Researcher: The target is a NIPSNAP domain-containing protein: MPSQLRIYTINRGRLDDFVAAWRAGVSPLRQQFGFRVAGAWVIRERNQFVWILSYDGPQAWEAADAAYYGSPQRAALNPDPAQWIAQINHWFLEPVLFPQT

The starting binder is a nanobody: EVQLVESGGGLVQPGGSLTLSCAASGFSISSFFMAWYRQAPGKKRELVAGVSIGGTTLYMDSVKGRFTISRDNAKNSVYLQMNSLRAEDTAVYYCAAVELSETGKSYWGQGTLVTVSS

Backbone model:
Amino acid sequence: MPSQLRIYTINRGRLDDFVAAWRAGVSPLRQQFGFRVAGAWVIRERNQFVWILSYDGPQAWEAADAAYYGSPQRAALNPDPAQWIAQINHWFLEPVLFPQT
Amino acid sequence: EVQLVESGGGLVQPGGSLTLSCAASGFSISSFFMAWYRQAPGKKRELVAGVSIGGTTLYMDSVKGRFTISRDNAKNSVYLQMNSLRAEDTAVYYCAAVELSETGKSYWGQGTLVTVSS
Repeated sequence: MPSQLRIYTINRGRLDDFVAAWRAGVSPLRQQFGFRVAGAWVIRERNQFVWILSYDGPQAWEAADAAYYGSPQRAALNPDPAQWIAQINHWFLEPVLFPQT
Repeated sequence: EVQLVESGGGLVQPGGSLTLSCAASGFSISSFFMAWYRQAPGKKRELVAGVSIGGTTLYMDSVKGRFTISRDNAKNSVYLQMNSLRAEDTAVYYCAAVELSETGKSYWGQGTLVTVSS
């Protein structure tokens, strides 16, 4: 199951605004498009939002991503939390250990 | 300044074929995921076909085997060959250039109508 670590550096003073808009809009919409949100965190001293996005659907990651980014629902997000992102870093993850529940 | 212009839409009978073209100006398509979306009356816009920067193609299930997307970076153009058309393919078809990033830009054409009717 491909998983991507995402680290967003957020505009100064906007981290809480970003989290609220992401939680209300991006997270549920990603899940409607077949993604899973494996976790999300903030690093307040760095003004960063960190999350892990996974996909185990029948299509390639790029296809699922294009369906999401090209959707009218994504375009209609208001507020759009992307407006407060100063920098994006992301990497695909290779699993080493999965905790048991 | 930045434009995507679709052409090639029209009226066609079931089983027929059409080729849609999309010409880009004001930017290079070489760094974008290029795609065709469609919107049928009363429905939301949906991804039909896409081609990655590296040339990997993808299709929605209902068009696999019937539609072929291609890109020509040298001509700054994208094409959709549509064969074995069905009534349910009736829609406005939009060409799009998409950066697959939360802060990425998307550019959209104004659409070309495809009507499949006997």

Where do they meet?

Modeller: All structures and outcomes here are computed, not measured. Numbering is sequential along each chain, with no antibody scheme. The site centres on a target helix from Glu62 to Gly70, whose small Ala63, Ala66, Ala67 and Gly70 let the binder's Phe33, Tyr37, Leu47, Leu58 and Trp108 lie close. In the binder's CDR3 loop, Leu100 rests against target Glu62, Asp65, Ala66 and Tyr69, Glu102 forms salt bridges with target Arg6, Arg30 and Arg74, and Thr103 meets target Ile85 and Ile88.

Researcher: Each step mutates the baseline, the best binder so far. Would one anticipate weaker binding from S52D, L100K and E102D together?

Modeller: Yes, weaker binding is anticipated. Lys100 lacks leucine's contact with target Glu62, and the shorter Asp102 keeps a salt bridge only to target Arg6, despite new hydrogen bonds. Asp52 makes no lasting contact. Poorer charge pairing may contribute, but no mutation is isolated.

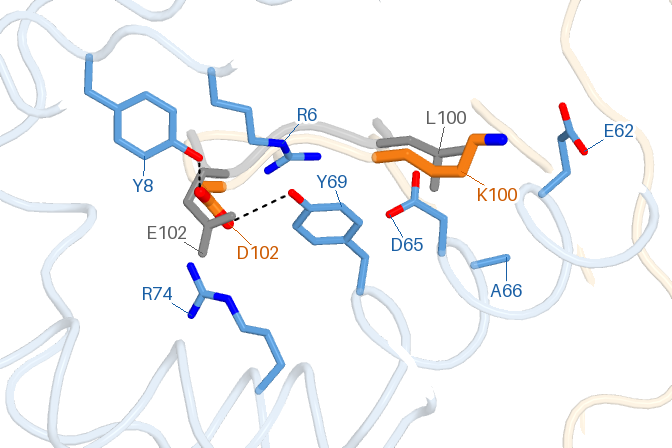
E102D and L100K, with old side chains gray and new ones orange, beside target residues in blue, including Arg6, Glu62, Tyr69 and Arg74. Each close-up shows one of several predicted models, with close polar atoms joined by dashes; some don't hold up in repeat predictions, and the text doesn't count them.

Researcher: Is the T57P variant predicted to outperform the baseline?

Modeller: Yes, it outperforms, and Pro57 is carried forward. Neither residue at this CDR2 position steadily touches the target, so contacts don't explain the gain. Proline might restrict the backbone to a useful shape.

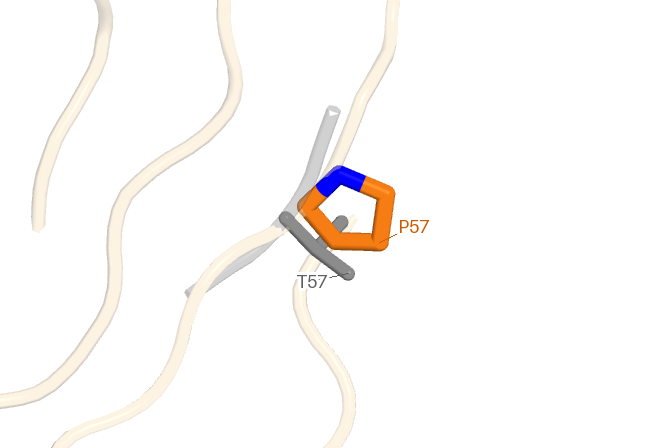
T57P, with no target residue close enough to draw.

Researcher: Does I53P sacrifice predicted binding strength?

Modeller: No, it is preserved, and the baseline stands. Position 53 has no steady target contact either way. Binder Phe33 loses touch with target Glu62, and binder Glu102 with target Ile85, at no evident cost.

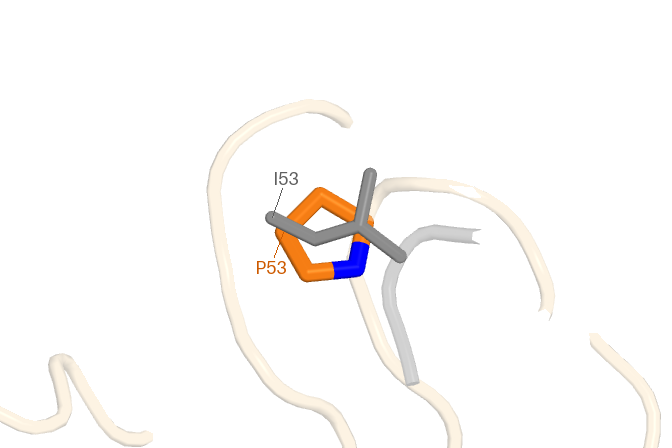
I53P, with no target residue within drawing range.

Researcher: True or false: S52R would cost some modelled binding.

Modeller: False; it gains in the model, and Arg52 joins the baseline. Serine only grazes target Glu62, whereas the long, positive arginine lies against it and forms a salt bridge, a plausible source of the gain here. Binder Leu58 also reaches target Ala60.

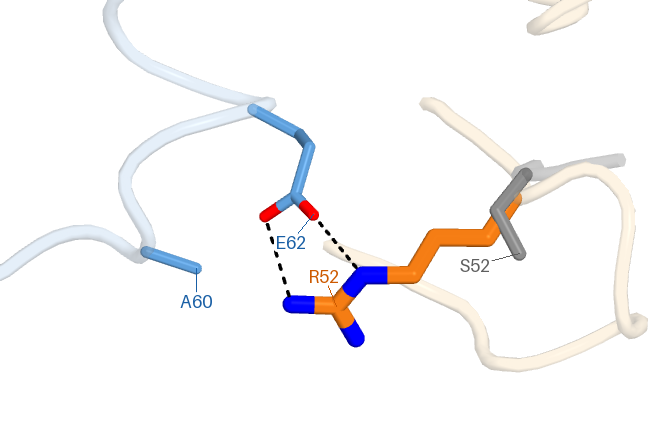
S52R beside target Ala60 and Glu62.

Researcher: Is the variant with F33Q, L58I and T103V a stronger predicted binder?

Modeller: No, it is predicted to be far weaker. In the baseline, Phe33 and Leu58 cover the target around Glu62, while Thr103 meets its isoleucines. The variant cannot be placed reliably, so its contacts offer no explanation.

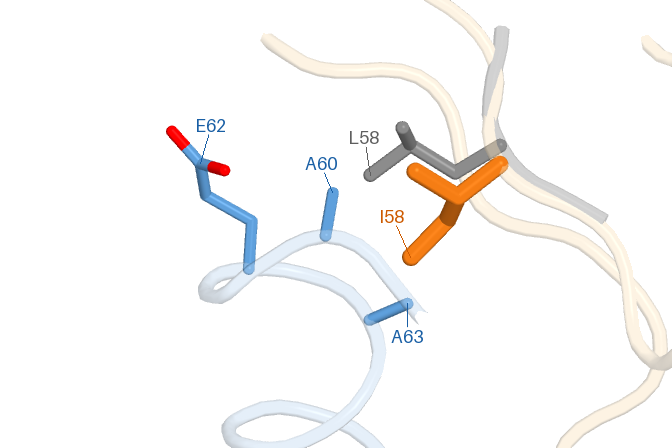
L58I, overlaid on the baseline's pose, with target Ala60, Glu62 and Ala63.

Researcher: Would one expect F33Y alone to bind less well?

Modeller: Yes, much weaker binding is expected. Phenylalanine in CDR1 touches target Glu62 and Ala66; tyrosine keeps only Ala66. Its added hydroxyl may be hard to accommodate among this baseline's side chains.

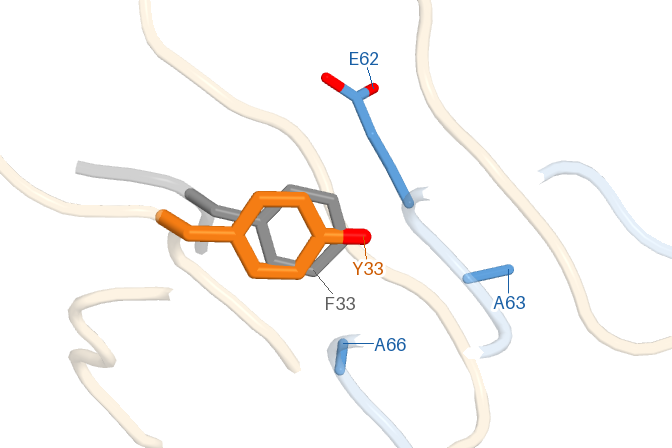
F33Y beside target Glu62, Ala63 and Ala66.

Researcher: Do R52H, L58I and L100I together outperform the baseline in predicted binding?

Modeller: No, they underperform badly. His52 touches target Glu62 without a salt bridge, Ile58 retains only target Ala63, and Ile100 loses Glu62. Binder Arg45 also loses its hydrogen bond to the backbone of target Gly70. The hold on the helix seems to loosen in several places.

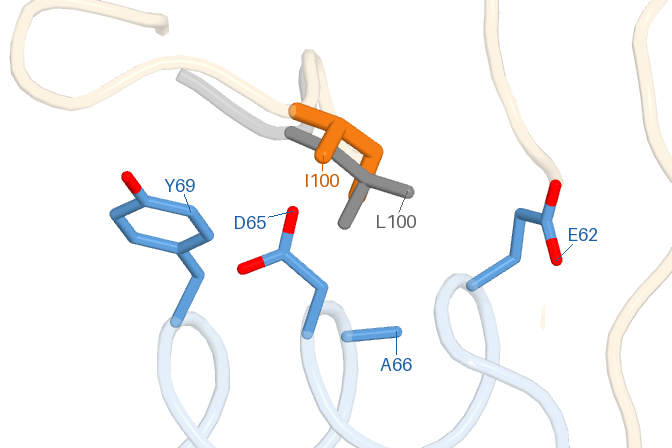
L100I beside target Glu62, Asp65, Ala66 and Tyr69.

Researcher: Does L100Y sacrifice computed binding strength?

Modeller: Yes, a great deal. Leucine nestles against the target helix, whereas the tyrosine variant has no dependable placement. A large, rigid ring may not fit there, though there are no contacts to confirm that.

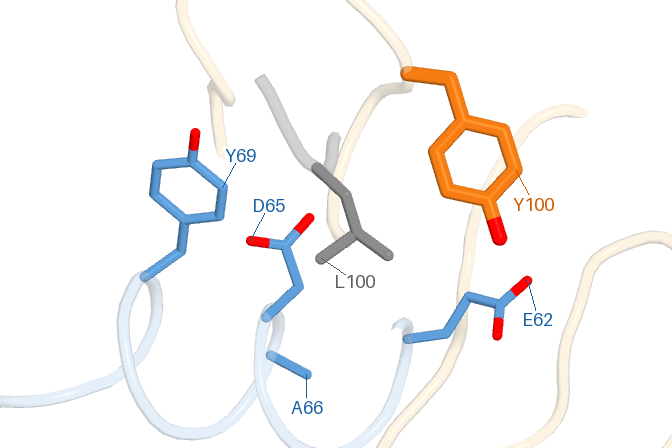
L100Y, superimposed on the baseline's pose, with target Glu62, Asp65, Ala66 and Tyr69.

Researcher: True or false: V98L with S101T would cost some predicted binding.

Modeller: False; predicted binding improves, and both mutations are kept. Val98 merely brushes target Tyr69, while the longer Leu98 settles against target Ala66. Position 101 stays peripheral, skimming target Tyr69 and now His90 instead of Ile88. Better hydrophobic filling is plausible, but neither mutation can take sole credit.

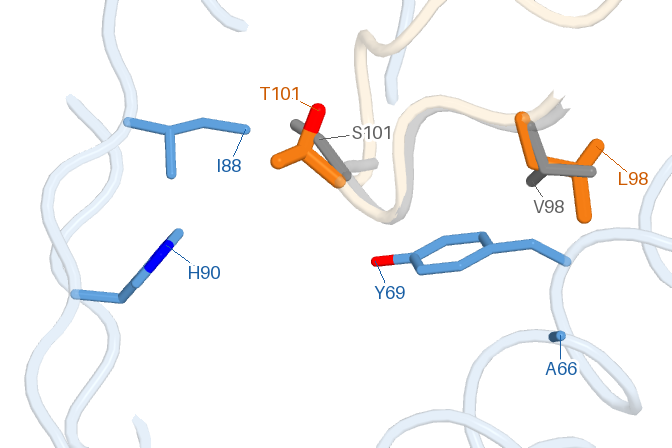
V98L and S101T beside target Ala66, Tyr69, Ile88 and His90.

Researcher: Do R52L, L58V and L100F make a stronger binder in the model?

Modeller: No, the model gives a much weaker one. Leu52 cannot form a salt bridge with target Glu62, and the shorter Val58 reaches only target Ala63. Phe100 keeps leucine's partners, but that doesn't clear it of a share in the loss.

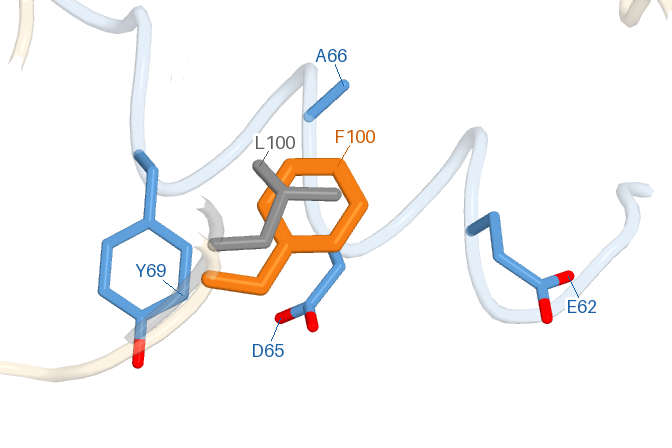
L100F beside target Glu62, Asp65, Ala66 and Tyr69.

Researcher: Would one anticipate weaker binding from R52S?

Modeller: No, comparable binding is anticipated, and Arg52 stays in the baseline. The salt bridge to target Glu62 disappears, as does binder Leu58's contact with target Ala60. Arginine's earlier advantage apparently matters less with Leu98 and Thr101 present.

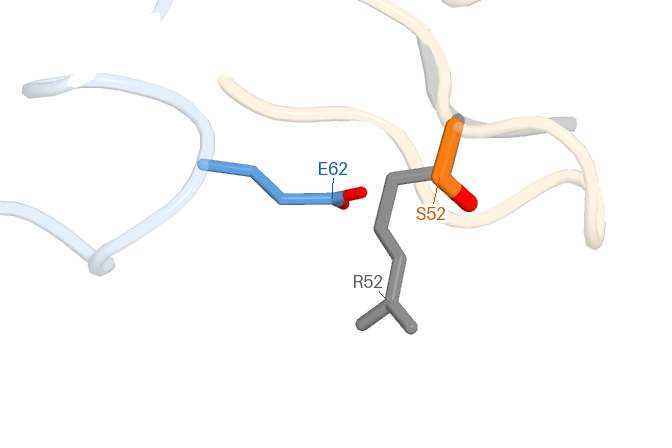
R52S beside target Glu62.

Researcher: Is the combination of F33N, R52H and L100H expected to outperform the baseline?

Modeller: No, it falls far short. It swaps two hydrophobic side chains over target Ala66 for polar ones and removes the arginine paired with target Glu62. Lost nonpolar packing is a reasonable guess, but there is no trustworthy complex to inspect.

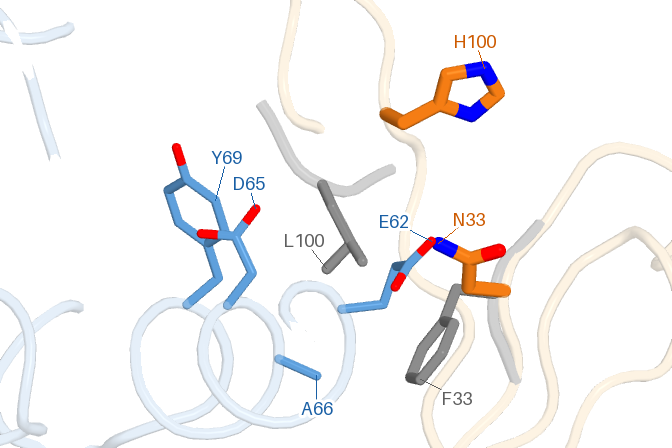
L100H and F33N, laid onto the baseline's pose, with target Glu62, Asp65, Ala66 and Tyr69.

Researcher: Does L58H sacrifice modelled binding strength?

Modeller: No, it is preserved, leaving the baseline unchanged. Leucine contacts target Ala60, Glu62 and Ala63; histidine keeps Ala63 and hydrogen-bonds to Glu62. The polar contact may offset the lost packing.

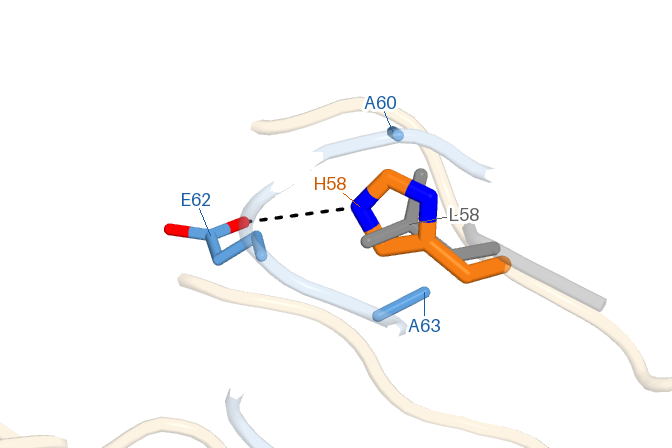
L58H beside target Ala60, Glu62 and Ala63.

Researcher: True or false: L100F alone would cost some predicted binding.

Modeller: True, and the predicted loss is large. Phenylalanine touches the same target residues as leucine, and binder Glu102 even gains contacts. However, binder Leu47 loses target Ala67, and binder Leu58 loses target Ala60. The ring may shift the nanobody on the helix, which would also fit the tyrosine result.

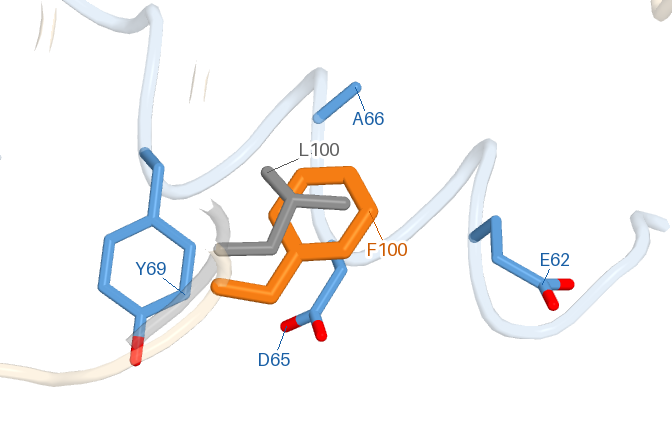
L100F with target Glu62, Asp65, Ala66 and Tyr69.

Researcher: Is the variant with L98F, T101Q and T103I expected to bind more strongly?

Modeller: No, it is expected to bind far more weakly. The mutated residues keep much the same partners, but the binder's framework suffers: Tyr37 and Arg45 lose contacts with target Gly70, and Leu47 with target Ala66. The combined bulk in CDR3 may prop the framework away.

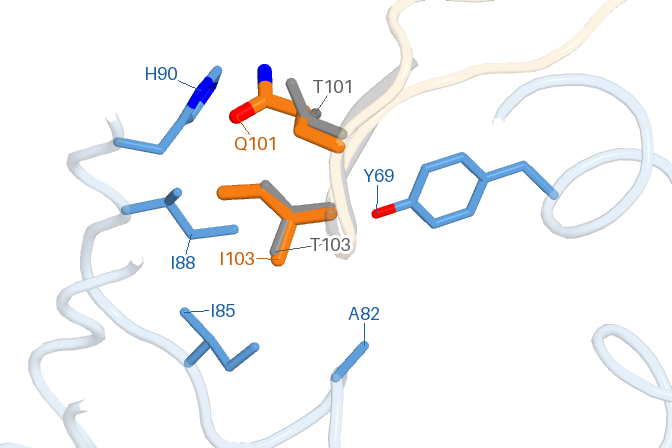
T103I and T101Q beside target Tyr69, Ala82, Ile85, Ile88 and His90.

Researcher: Would one anticipate weaker binding from S28T with L58H?

Modeller: No, similar binding is anticipated, and neither is adopted. Position 28 has no steady target contact before or after. His58 again trades some packing for a hydrogen bond to target Glu62, which binder Leu100 no longer lies against.

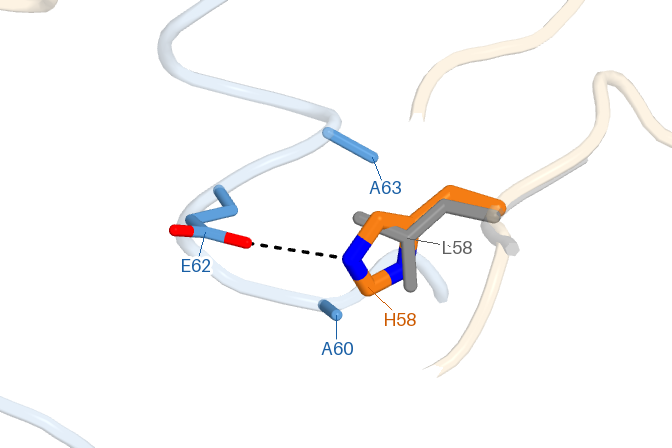
L58H with target Ala60, Glu62 and Ala63.

Researcher: Do F33Y, R52S and L58H together outperform the baseline in computed binding?

Modeller: Yes, they outperform it, and all three are kept. Tyr33 holds both of phenylalanine's target partners, Glu62 and Ala66. Ser52 gives up the salt bridge, and His58 rests on target Ala60 and Ala63, leaving Glu62.

Singly, R52S and L58H are about neutral, and F33Y is much worse on an earlier baseline. Perhaps replacing Arg52 and Leu58 makes room for the hydroxyl near target Glu62, though that earlier baseline also lacks Leu98 and Thr101.

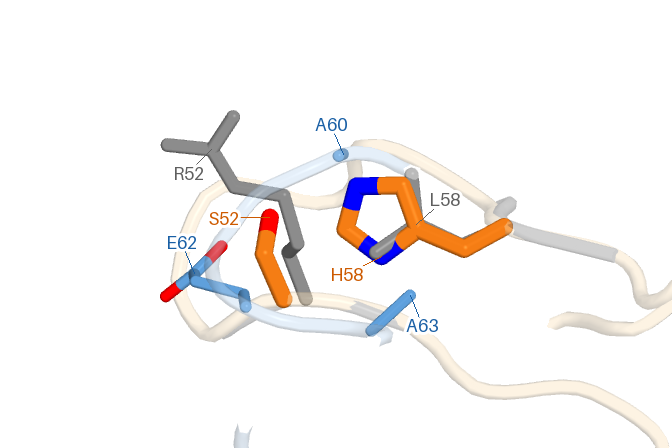
L58H and R52S beside target Ala60, Glu62 and Ala63.

Researcher: Which design ranks best overall?

Modeller: That one, which differs from the start by F33Y, T57P, L58H, V98L and S101T. It ranks far above the start, with a confidently predicted interface: EVQLVESGGGLVQPGGSLTLSCAASGFSISSFYMAWYRQAPGKKRELVAGVSIGGTPHYMDSVKGRFTISRDNAKNSVYLQMNSLRAEDTAVYYCAALELTETGKSYWGQGTLVTVSS

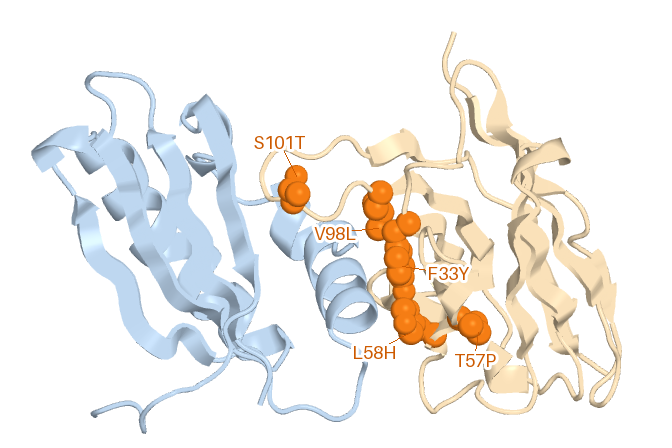
The whole final complex, with the target pale blue, the binder pale orange and side chains that differ from the start as orange spheres.

Researcher: What does this target want from a binder?

Modeller: The predictions favor close, largely hydrophobic cover around target Ala66, supplied by binder Leu47, Leu98, Leu100 and an aromatic residue at 33. Binder Tyr37 and Arg45 hydrogen-bond to the helix backbone, and Trp108 covers target Gly70. Nearby, the binder's acidic Glu102 reaches target Arg6 and Arg74, while its Thr103 meets target Ile85 and Ile88. Proline is favored at binder position 57 without steady contact.

Binder positions 33, 52 and 58 are best chosen together: tyrosine is favored alongside Ser52 and His58, and a salt bridge to target Glu62 is optional. The predictions argue most clearly against phenylalanine or tyrosine at 100. On the less direct evidence of combined mutations, they also discourage polar, nonaromatic residues at 33, a shorter acid at 102, and further bulk across 98, 101 and 103.